Researcher: A proline lies within a helix, among many charged residues, at the binding site on our target, a bacterial four helix bundle protein.

The target sequence is: MNEKTDQLSDRLLDFAVEVIKITDALPNTVAGRHVGGQLIRAGTSCGSNYEEACGAESRSDFAHKMSIVLKEVKESRFWLRLISRTEMLTPNRTEPVQDECQELCAMVAKSILTAKRRRSSD

The starting antibody Fv, numbered sequentially along each chain, is: VH: EVQLQQSGAELVKPGASVKLSCTASGFTIIDYPIHWVKQRPEQGLEWIGRINPGEGETKYDPKFQGKATITADTSSNSAYLQLSSLTSEDTAVYYCSRRESFRGLAYWGQGTLVTVSA VL: DIQMTQSPSSLSASLGGKVTITCKASQDVGQYLAWYQHKPGKGPRLLIHYASRLQPGIPSRFSGSGSGRDYSFSISNLEPEDIATYYCLQRLSGYTFGGGTKLEIK

What kind of evidence do we have?

Modeller: Every structure and binding effect here is computed, and none of these antibodies has been made or assayed. Each design is built on, and compared with, the best so far, which we call the reference.

Researcher: What does heavy-chain p.Ser101Leu do?

Modeller: It is predicted to weaken binding greatly. In CDR-H3, Ser101 rests against target Arg11 and hydrogen bonds to target Glu100. With leucine, no reliable binding pose emerges. The missing hydroxyl and added bulk probably both suit this polar spot poorly.

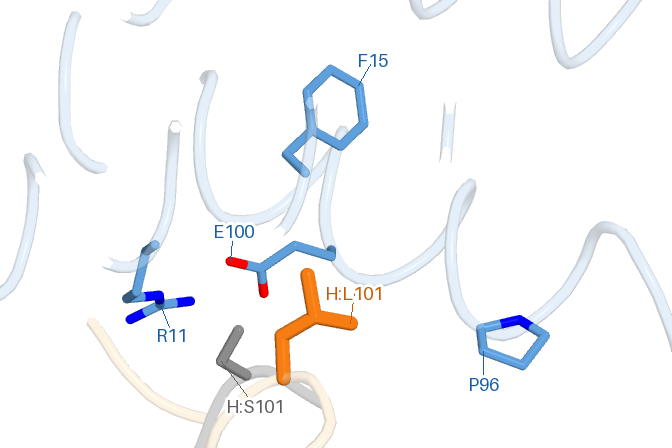
Heavy-chain p.Ser101Leu near target Arg11, Phe15, Pro96 and Glu100, with the old side chain gray, the new one orange and target residues blue. Here and below, any dashes link polar atoms that lie close in one sampled model; the description keeps to bonds found in a majority of the models.

Researcher: And heavy-chain p.Arg99Glu + p.Phe102Met?

Modeller: Predicted affinity is far lower, and the antibody cannot be placed with confidence. Both positions are in CDR-H3. Arg99 forms salt bridges with target Glu100 and Glu103, which glutamate would likely repel. Phe102 nestles among target Asp14, Phe15, Glu18, Pro96, Val97 and Glu100. Either loss could be responsible.

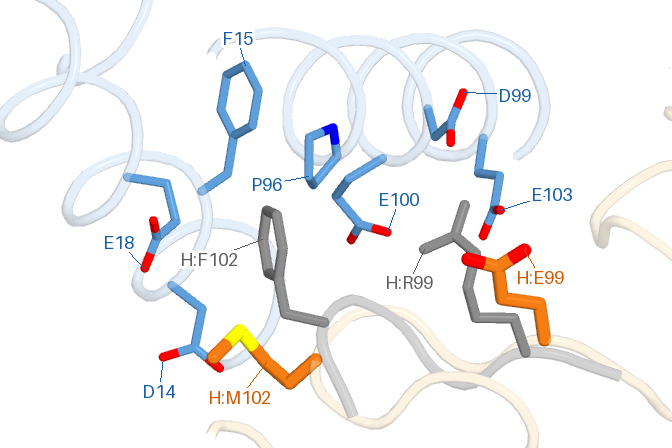
Heavy-chain p.Arg99Glu + p.Phe102Met, overlaid on the reference pose near target Phe15, Pro96, Glu100 and Glu103.

Researcher: What about heavy-chain p.Phe102Lys alone?

Modeller: It is predicted to destabilize the complex severely, leaving no dependable pose. Lysine might seem to suit the surrounding acids, but the target's Phe15, Pro96 and Val97 offer a hydrophobic surface that a flat ring probably covers better than a flexible, charged chain.

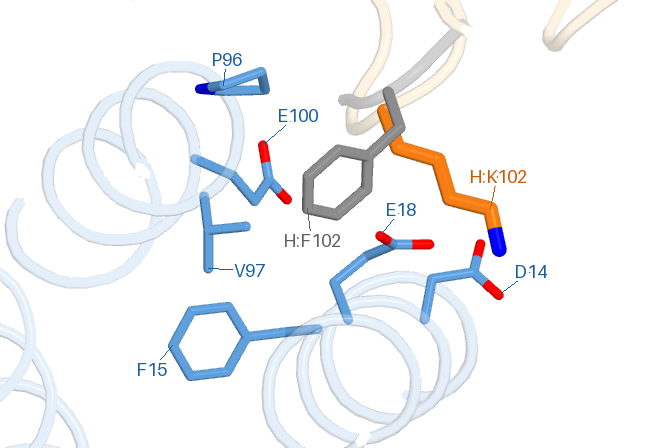
Heavy-chain p.Phe102Lys, overlaid on the reference pose near target Asp14, Phe15, Glu18, Pro96 and Val97.

Researcher: How about heavy-chain p.Tyr32Asp + p.Phe102Trp with light-chain p.Tyr32Phe + p.Leu92Tyr?

Modeller: The predicted effect is strongly negative, with no trustworthy pose. The mutations remove hydrogen bonds from heavy-chain Tyr32 to target Arg11 and from light-chain Tyr32 to target Glu18. They also enlarge two side chains that touch target Pro96. Crowding is plausible, but I cannot single out a cause.

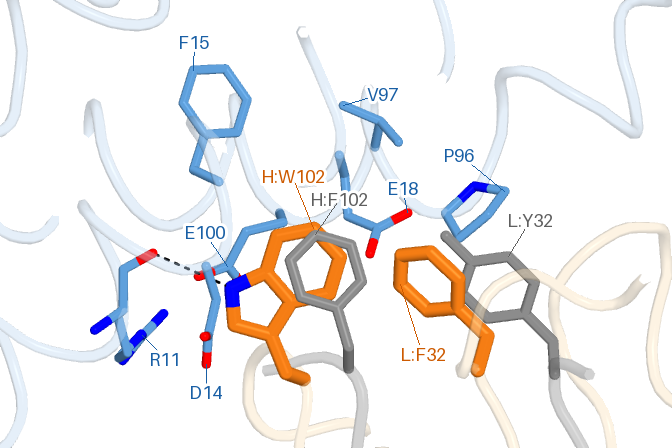
Heavy-chain p.Phe102Trp and light-chain p.Tyr32Phe near target Arg11, Phe15, Glu18 and Pro96.

Researcher: And heavy-chain p.Phe102Arg with light-chain p.Leu92Tyr?

Modeller: This pair is predicted to diminish binding sharply. Both original residues lean on target Pro96, and without them the placement is uncertain. Arginine may share lysine's difficulty on the hydrophobic patch, though the tyrosine could also contribute.

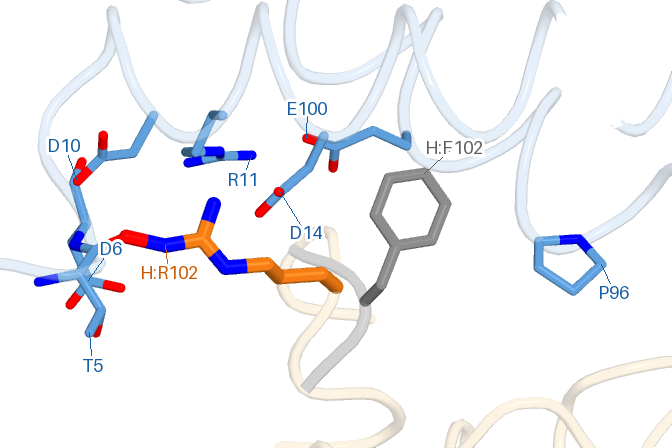
Heavy-chain p.Phe102Arg near target Asp10, Arg11, Asp14, Pro96 and Glu100.

Researcher: What happens with light-chain p.Leu92Ala?

Modeller: It is predicted to strengthen binding, and becomes the reference. This CDR-L3 residue trades contact with target Pro96 for target Asn92. The backbones of light-chain Asp28 and Gly94 gain hydrogen bonds to target Asn92 and Glu95, respectively. The smaller side chain may let the loops settle closer, offsetting the lost links from heavy-chain Arg99 to target Glu100 and from light-chain Ser93 to target Asn92.

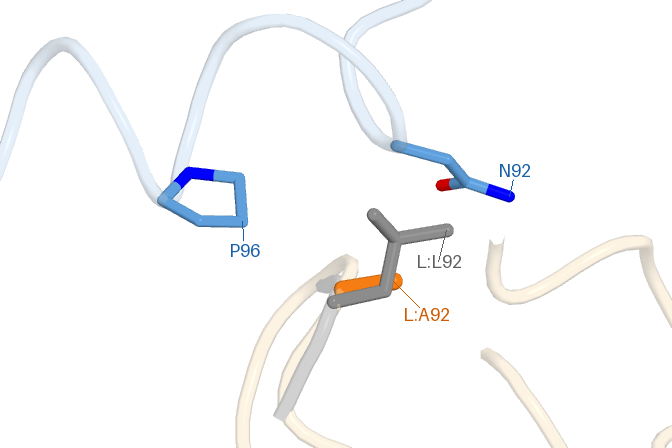
Light-chain p.Leu92Ala beside target Asn92 and Pro96.

Researcher: What of heavy-chain p.Tyr32Trp + p.Pro33Arg in CDR-H1?

Modeller: Predicted affinity drops steeply. Tryptophan contacts target Arg11, whereas the reference tyrosine lies against target Met107. Arginine keeps proline's contact with target Glu103 and forms salt bridges to it and target Asp99. However, heavy-chain Lys59 loses its bridge to target Glu95, and heavy-chain Ser101 leaves target Arg11. The new charge pairs apparently cannot compensate for a disturbed fit.

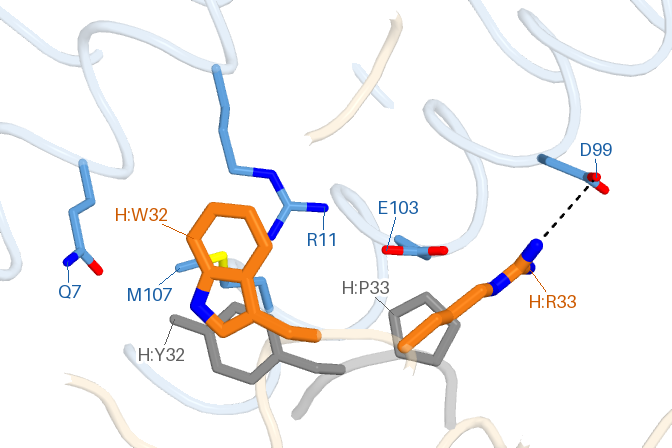
Heavy-chain p.Tyr32Trp + p.Pro33Arg near target Arg11, Asp99, Glu103 and Met107.

Researcher: And heavy-chain p.Tyr32Met with light-chain p.Gly94Ala?

Modeller: Together they are predicted to weaken binding. Methionine only grazes target Arg11 and Met107, and alanine loses glycine's backbone hydrogen bond to target Glu95. Heavy-chain Phe102 also slips off target Pro96, suggesting a looser interface overall.

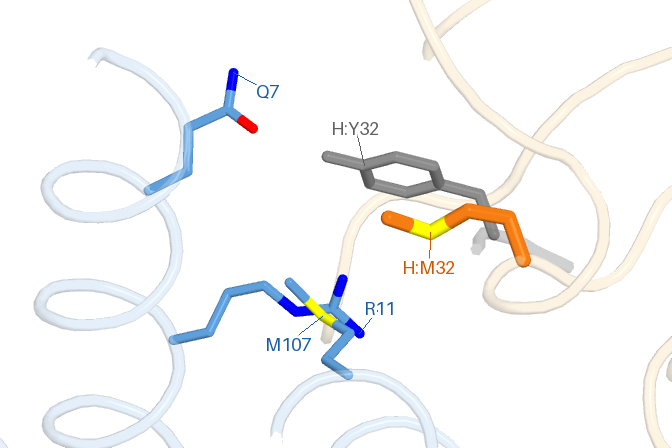
Heavy-chain p.Tyr32Met near target Gln7, Arg11 and Met107.

Researcher: How does heavy-chain p.Asp31Met + p.Tyr32Asp + p.Pro53Met with light-chain p.Ala92Phe fare?

Modeller: It is predicted to destabilize the complex greatly. The pose shifts, heavy-chain position 31 loses its salt bridge to target Lys110, and position 53 leaves target Glu103 and Ala106. Like charges meet: heavy-chain Asp32 near target Glu103, and heavy-chain Arg99 near target Arg11. The new phenylalanine reaches target Arg93, but the hydrogen bonds from light-chain Gln27 and Asp28 to target Asn92 disappear. Repulsion and bulk may both matter.

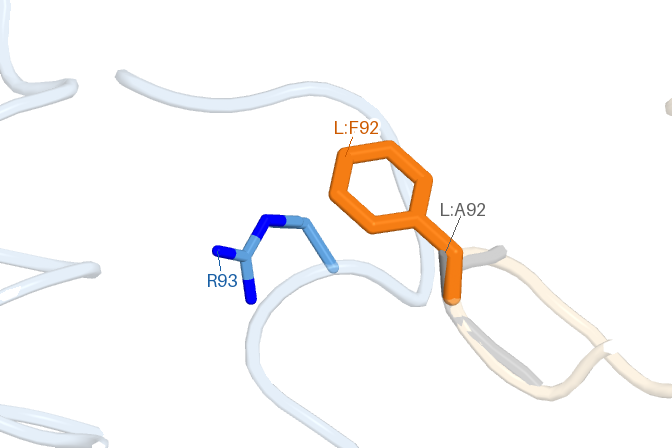
Light-chain p.Ala92Phe beside target Arg93, with the old binder overlaid on the new pose.

Researcher: What about heavy-chain p.Pro33Ile + p.Asn52Asp + p.Phe102Asn with light-chain p.Tyr50Arg?

Modeller: Predicted affinity is much lower, with no credible pose. Heavy-chain Phe102 loses its ring, and an acid enters near target Glu103. In CDR-L2, a positive charge replaces the tyrosine that hydrogen bonds to target Lys21. Any of these could hurt.

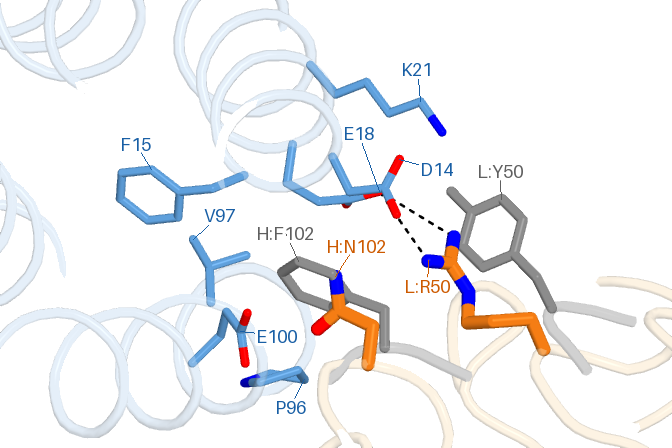
Heavy-chain p.Phe102Asn and light-chain p.Tyr50Arg near target Phe15, Glu18, Lys21 and Pro96.

Researcher: And heavy-chain p.Pro53Leu + p.Gly54Ser with light-chain p.Gly30Tyr + p.Gln31Lys?

Modeller: This combination is predicted to boost binding, so all four mutations enter the reference. In CDR-L1, Tyr30 lies against target Asn92 and Arg93, where glycine has no lasting contact. Light-chain Lys31 and heavy-chain Leu53 hold no stable contacts, and heavy-chain Ser54 just brushes target Gln102. The added ring is a plausible source of the gain, though it is not isolated. The predicted gain comes despite losing the bridge from heavy-chain Lys59 to target Glu95.

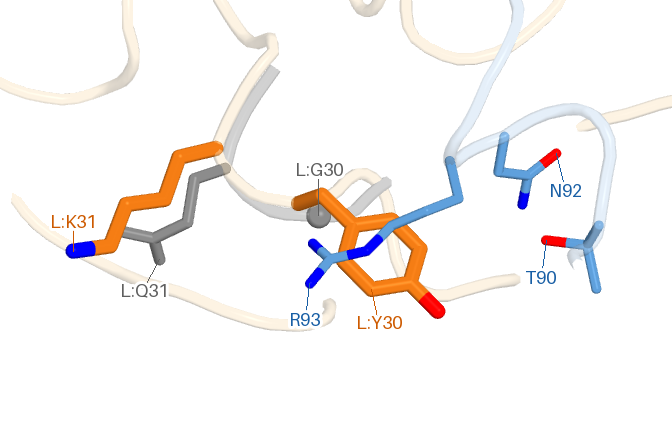
Light-chain p.Gly30Tyr + p.Gln31Lys near target Thr90, Asn92 and Arg93.

Researcher: What does heavy-chain p.Asp31Asn + p.Ser54Asn with light-chain p.Ala92Asp + p.Ser93Asp do?

Modeller: The predicted effect is heavily negative, and no pose is convincing. In the reference, light-chain Ala92 and Ser93 sit against target Asn92, and the serine hydrogen bonds to target Glu95. Two aspartates so near that glutamate probably meet repulsion, although the heavy-chain mutations may add to the loss.

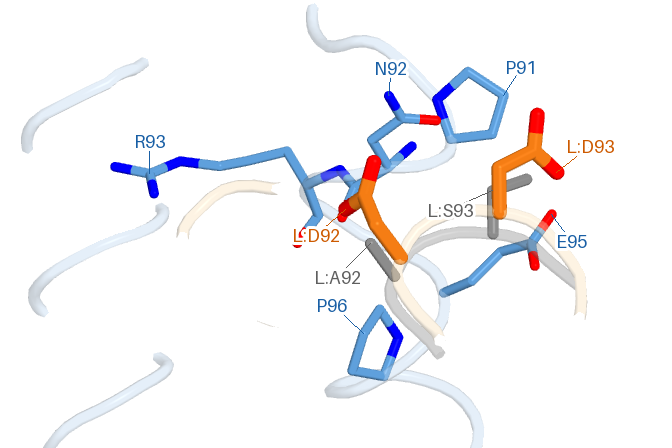
Light-chain p.Ala92Asp + p.Ser93Asp, overlaid on the reference pose near target Pro91, Asn92 and Glu95.

Researcher: And heavy-chain p.Phe102Arg with light-chain p.Tyr32Gly?

Modeller: They are predicted to weaken binding drastically, with no well-defined complex. Both aromatic rings that contact target Glu18 and Pro96 are gone, as is the tyrosine's hydrogen bond to that glutamate. This likely strips the center of the interface.

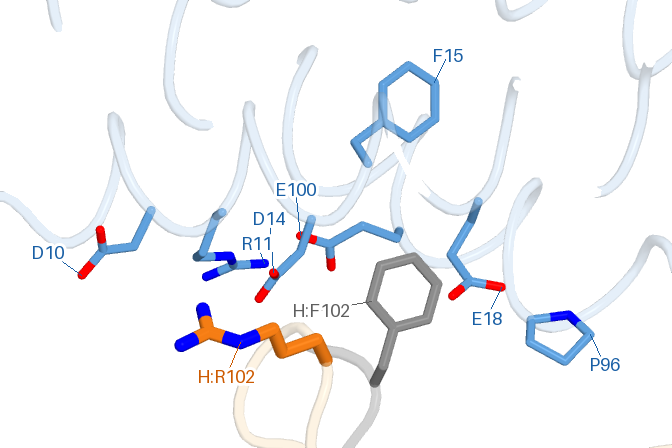
Heavy-chain p.Phe102Arg, overlaid on the reference pose near target Asp14, Phe15, Glu18 and Pro96.

Researcher: How about heavy-chain p.Ser54Leu + p.Arg99Tyr + p.Ser101Asn with light-chain p.Tyr50Gln?

Modeller: Predicted affinity is lower. Heavy-chain Leu54 picks up target Ala106, but Tyr99 forfeits arginine's bridges to target Glu100 and Glu103. Heavy-chain Asn101 touches target Glu100 without serine's hydrogen bond, and light-chain Gln50 loses the bond to target Lys21. The extra packing seems too little to replace these polar links.

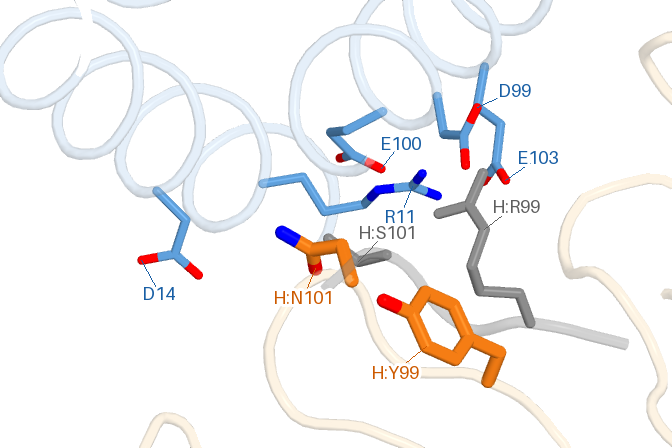
Heavy-chain p.Arg99Tyr + p.Ser101Asn near target Arg11, Asp99, Glu100 and Glu103.

Researcher: What about heavy-chain p.Gly56Asp with light-chain p.Arg91Phe?

Modeller: The pair is predicted to stabilize the complex, and both mutations join the reference. Heavy-chain position 56, in CDR-H2, has no persistent contact before or after. Light-chain Phe91 only skims target Pro96 and gives up arginine's salt bridge to target Asp99. Heavy-chain Arg99 takes over that bridge and hydrogen bonds to the backbone of target Pro96, while the heavy-chain Ser101 backbone bonds to target Glu103. Removing a competing positive charge may let CDR-H3 seat better, but neither mutation is assessed alone.

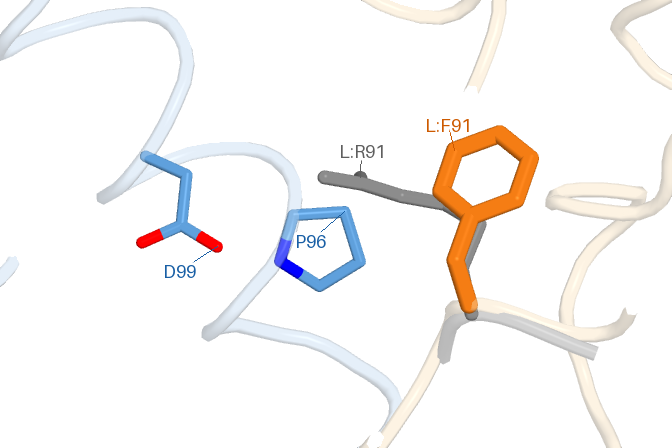
Light-chain p.Arg91Phe beside target Pro96 and Asp99.

Researcher: And light-chain p.Ala92Pro?

Modeller: It is predicted to diminish binding. Proline keeps the contact with target Asn92 and adds target Pro96, and heavy-chain Lys59 regains its bridge to target Glu95. These contacts do not explain the decline, though proline may constrain the loop unfavorably.

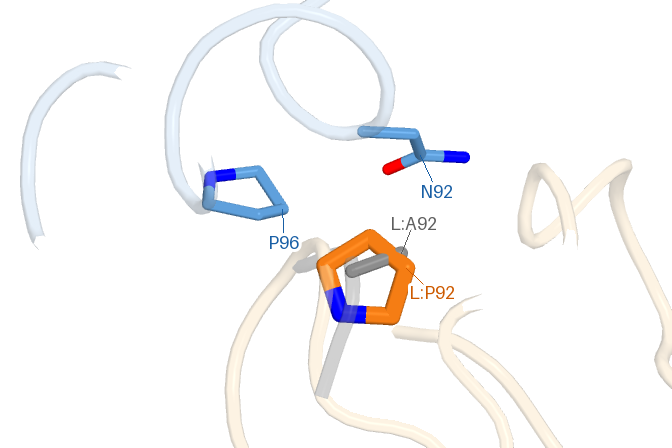
Light-chain p.Ala92Pro beside target Asn92 and Pro96.

Researcher: What happens with heavy-chain p.Ser101Thr and light-chain p.Ser93Asn?

Modeller: The predicted effect is negative. The new asparagine hydrogen bonds to target Asn92, which the old serine only touches. Threonine bonds to target Asp14 instead of Glu100 and Glu103, and heavy-chain Arg99 loses its bond to the target Pro96 backbone. Even one extra methyl group may displace CDR-H3, although the two mutations cannot be separated.

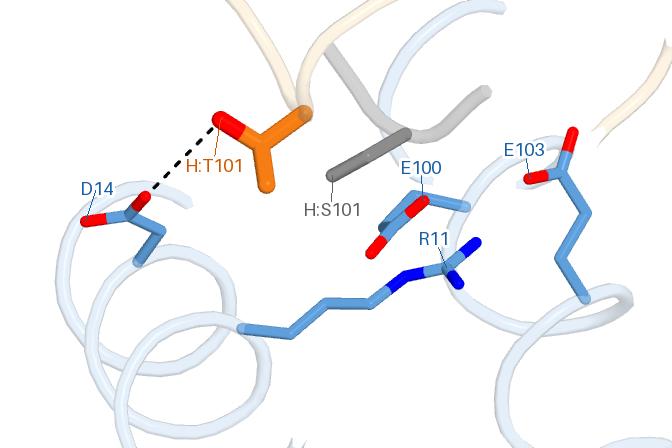
Heavy-chain p.Ser101Thr near target Arg11, Asp14, Glu100 and Glu103.

Researcher: Which design comes out best overall?

Modeller: The one carrying heavy-chain p.Pro53Leu + p.Gly54Ser + p.Gly56Asp and light-chain p.Gly30Tyr + p.Gln31Lys + p.Arg91Phe + p.Leu92Ala. Its predicted affinity is far higher than that of the starting antibody, and its interface is modelled with confidence.

Its sequence is: VH: EVQLQQSGAELVKPGASVKLSCTASGFTIIDYPIHWVKQRPEQGLEWIGRINLSEDETKYDPKFQGKATITADTSSNSAYLQLSSLTSEDTAVYYCSRRESFRGLAYWGQGTLVTVSA VL: DIQMTQSPSSLSASLGGKVTITCKASQDVYKYLAWYQHKPGKGPRLLIHYASRLQPGIPSRFSGSGSGRDYSFSISNLEPEDIATYYCLQFASGYTFGGGTKLEIK

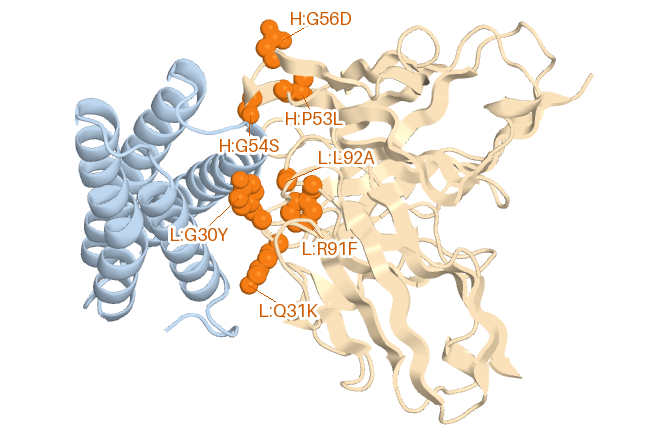
The whole final complex, with the target pale blue, the binder pale orange and side chains that differ from the start as orange spheres.

Researcher: So what does this target want from a binder?

Modeller: The predictions favor aromatic rings around target Pro96 and Glu18, supplied by heavy-chain Phe102 and light-chain Tyr32, with light-chain Tyr50 bonding to target Glu18 and Lys21. For the acidic stretch of target Asp99, Glu100 and Glu103, they favor arginine at heavy-chain 99 and a small serine at 101. Near target Asn92 and Arg93, they favor alanine at light-chain 92 and, less certainly, tyrosine at light-chain 30. Further modelled salt bridges join heavy-chain Arg50 and Glu55 to target Asp99 and Arg81, respectively, and light-chain Arg53 to target Asp14.

They argue against replacing heavy-chain Phe102 or Tyr32, enlarging heavy-chain Ser101 or light-chain Ala92, and placing acids beside target Glu95 or Glu103. Extra contacts or salt bridges alone do not ensure higher predicted affinity, and seem to help most when the central fit is preserved.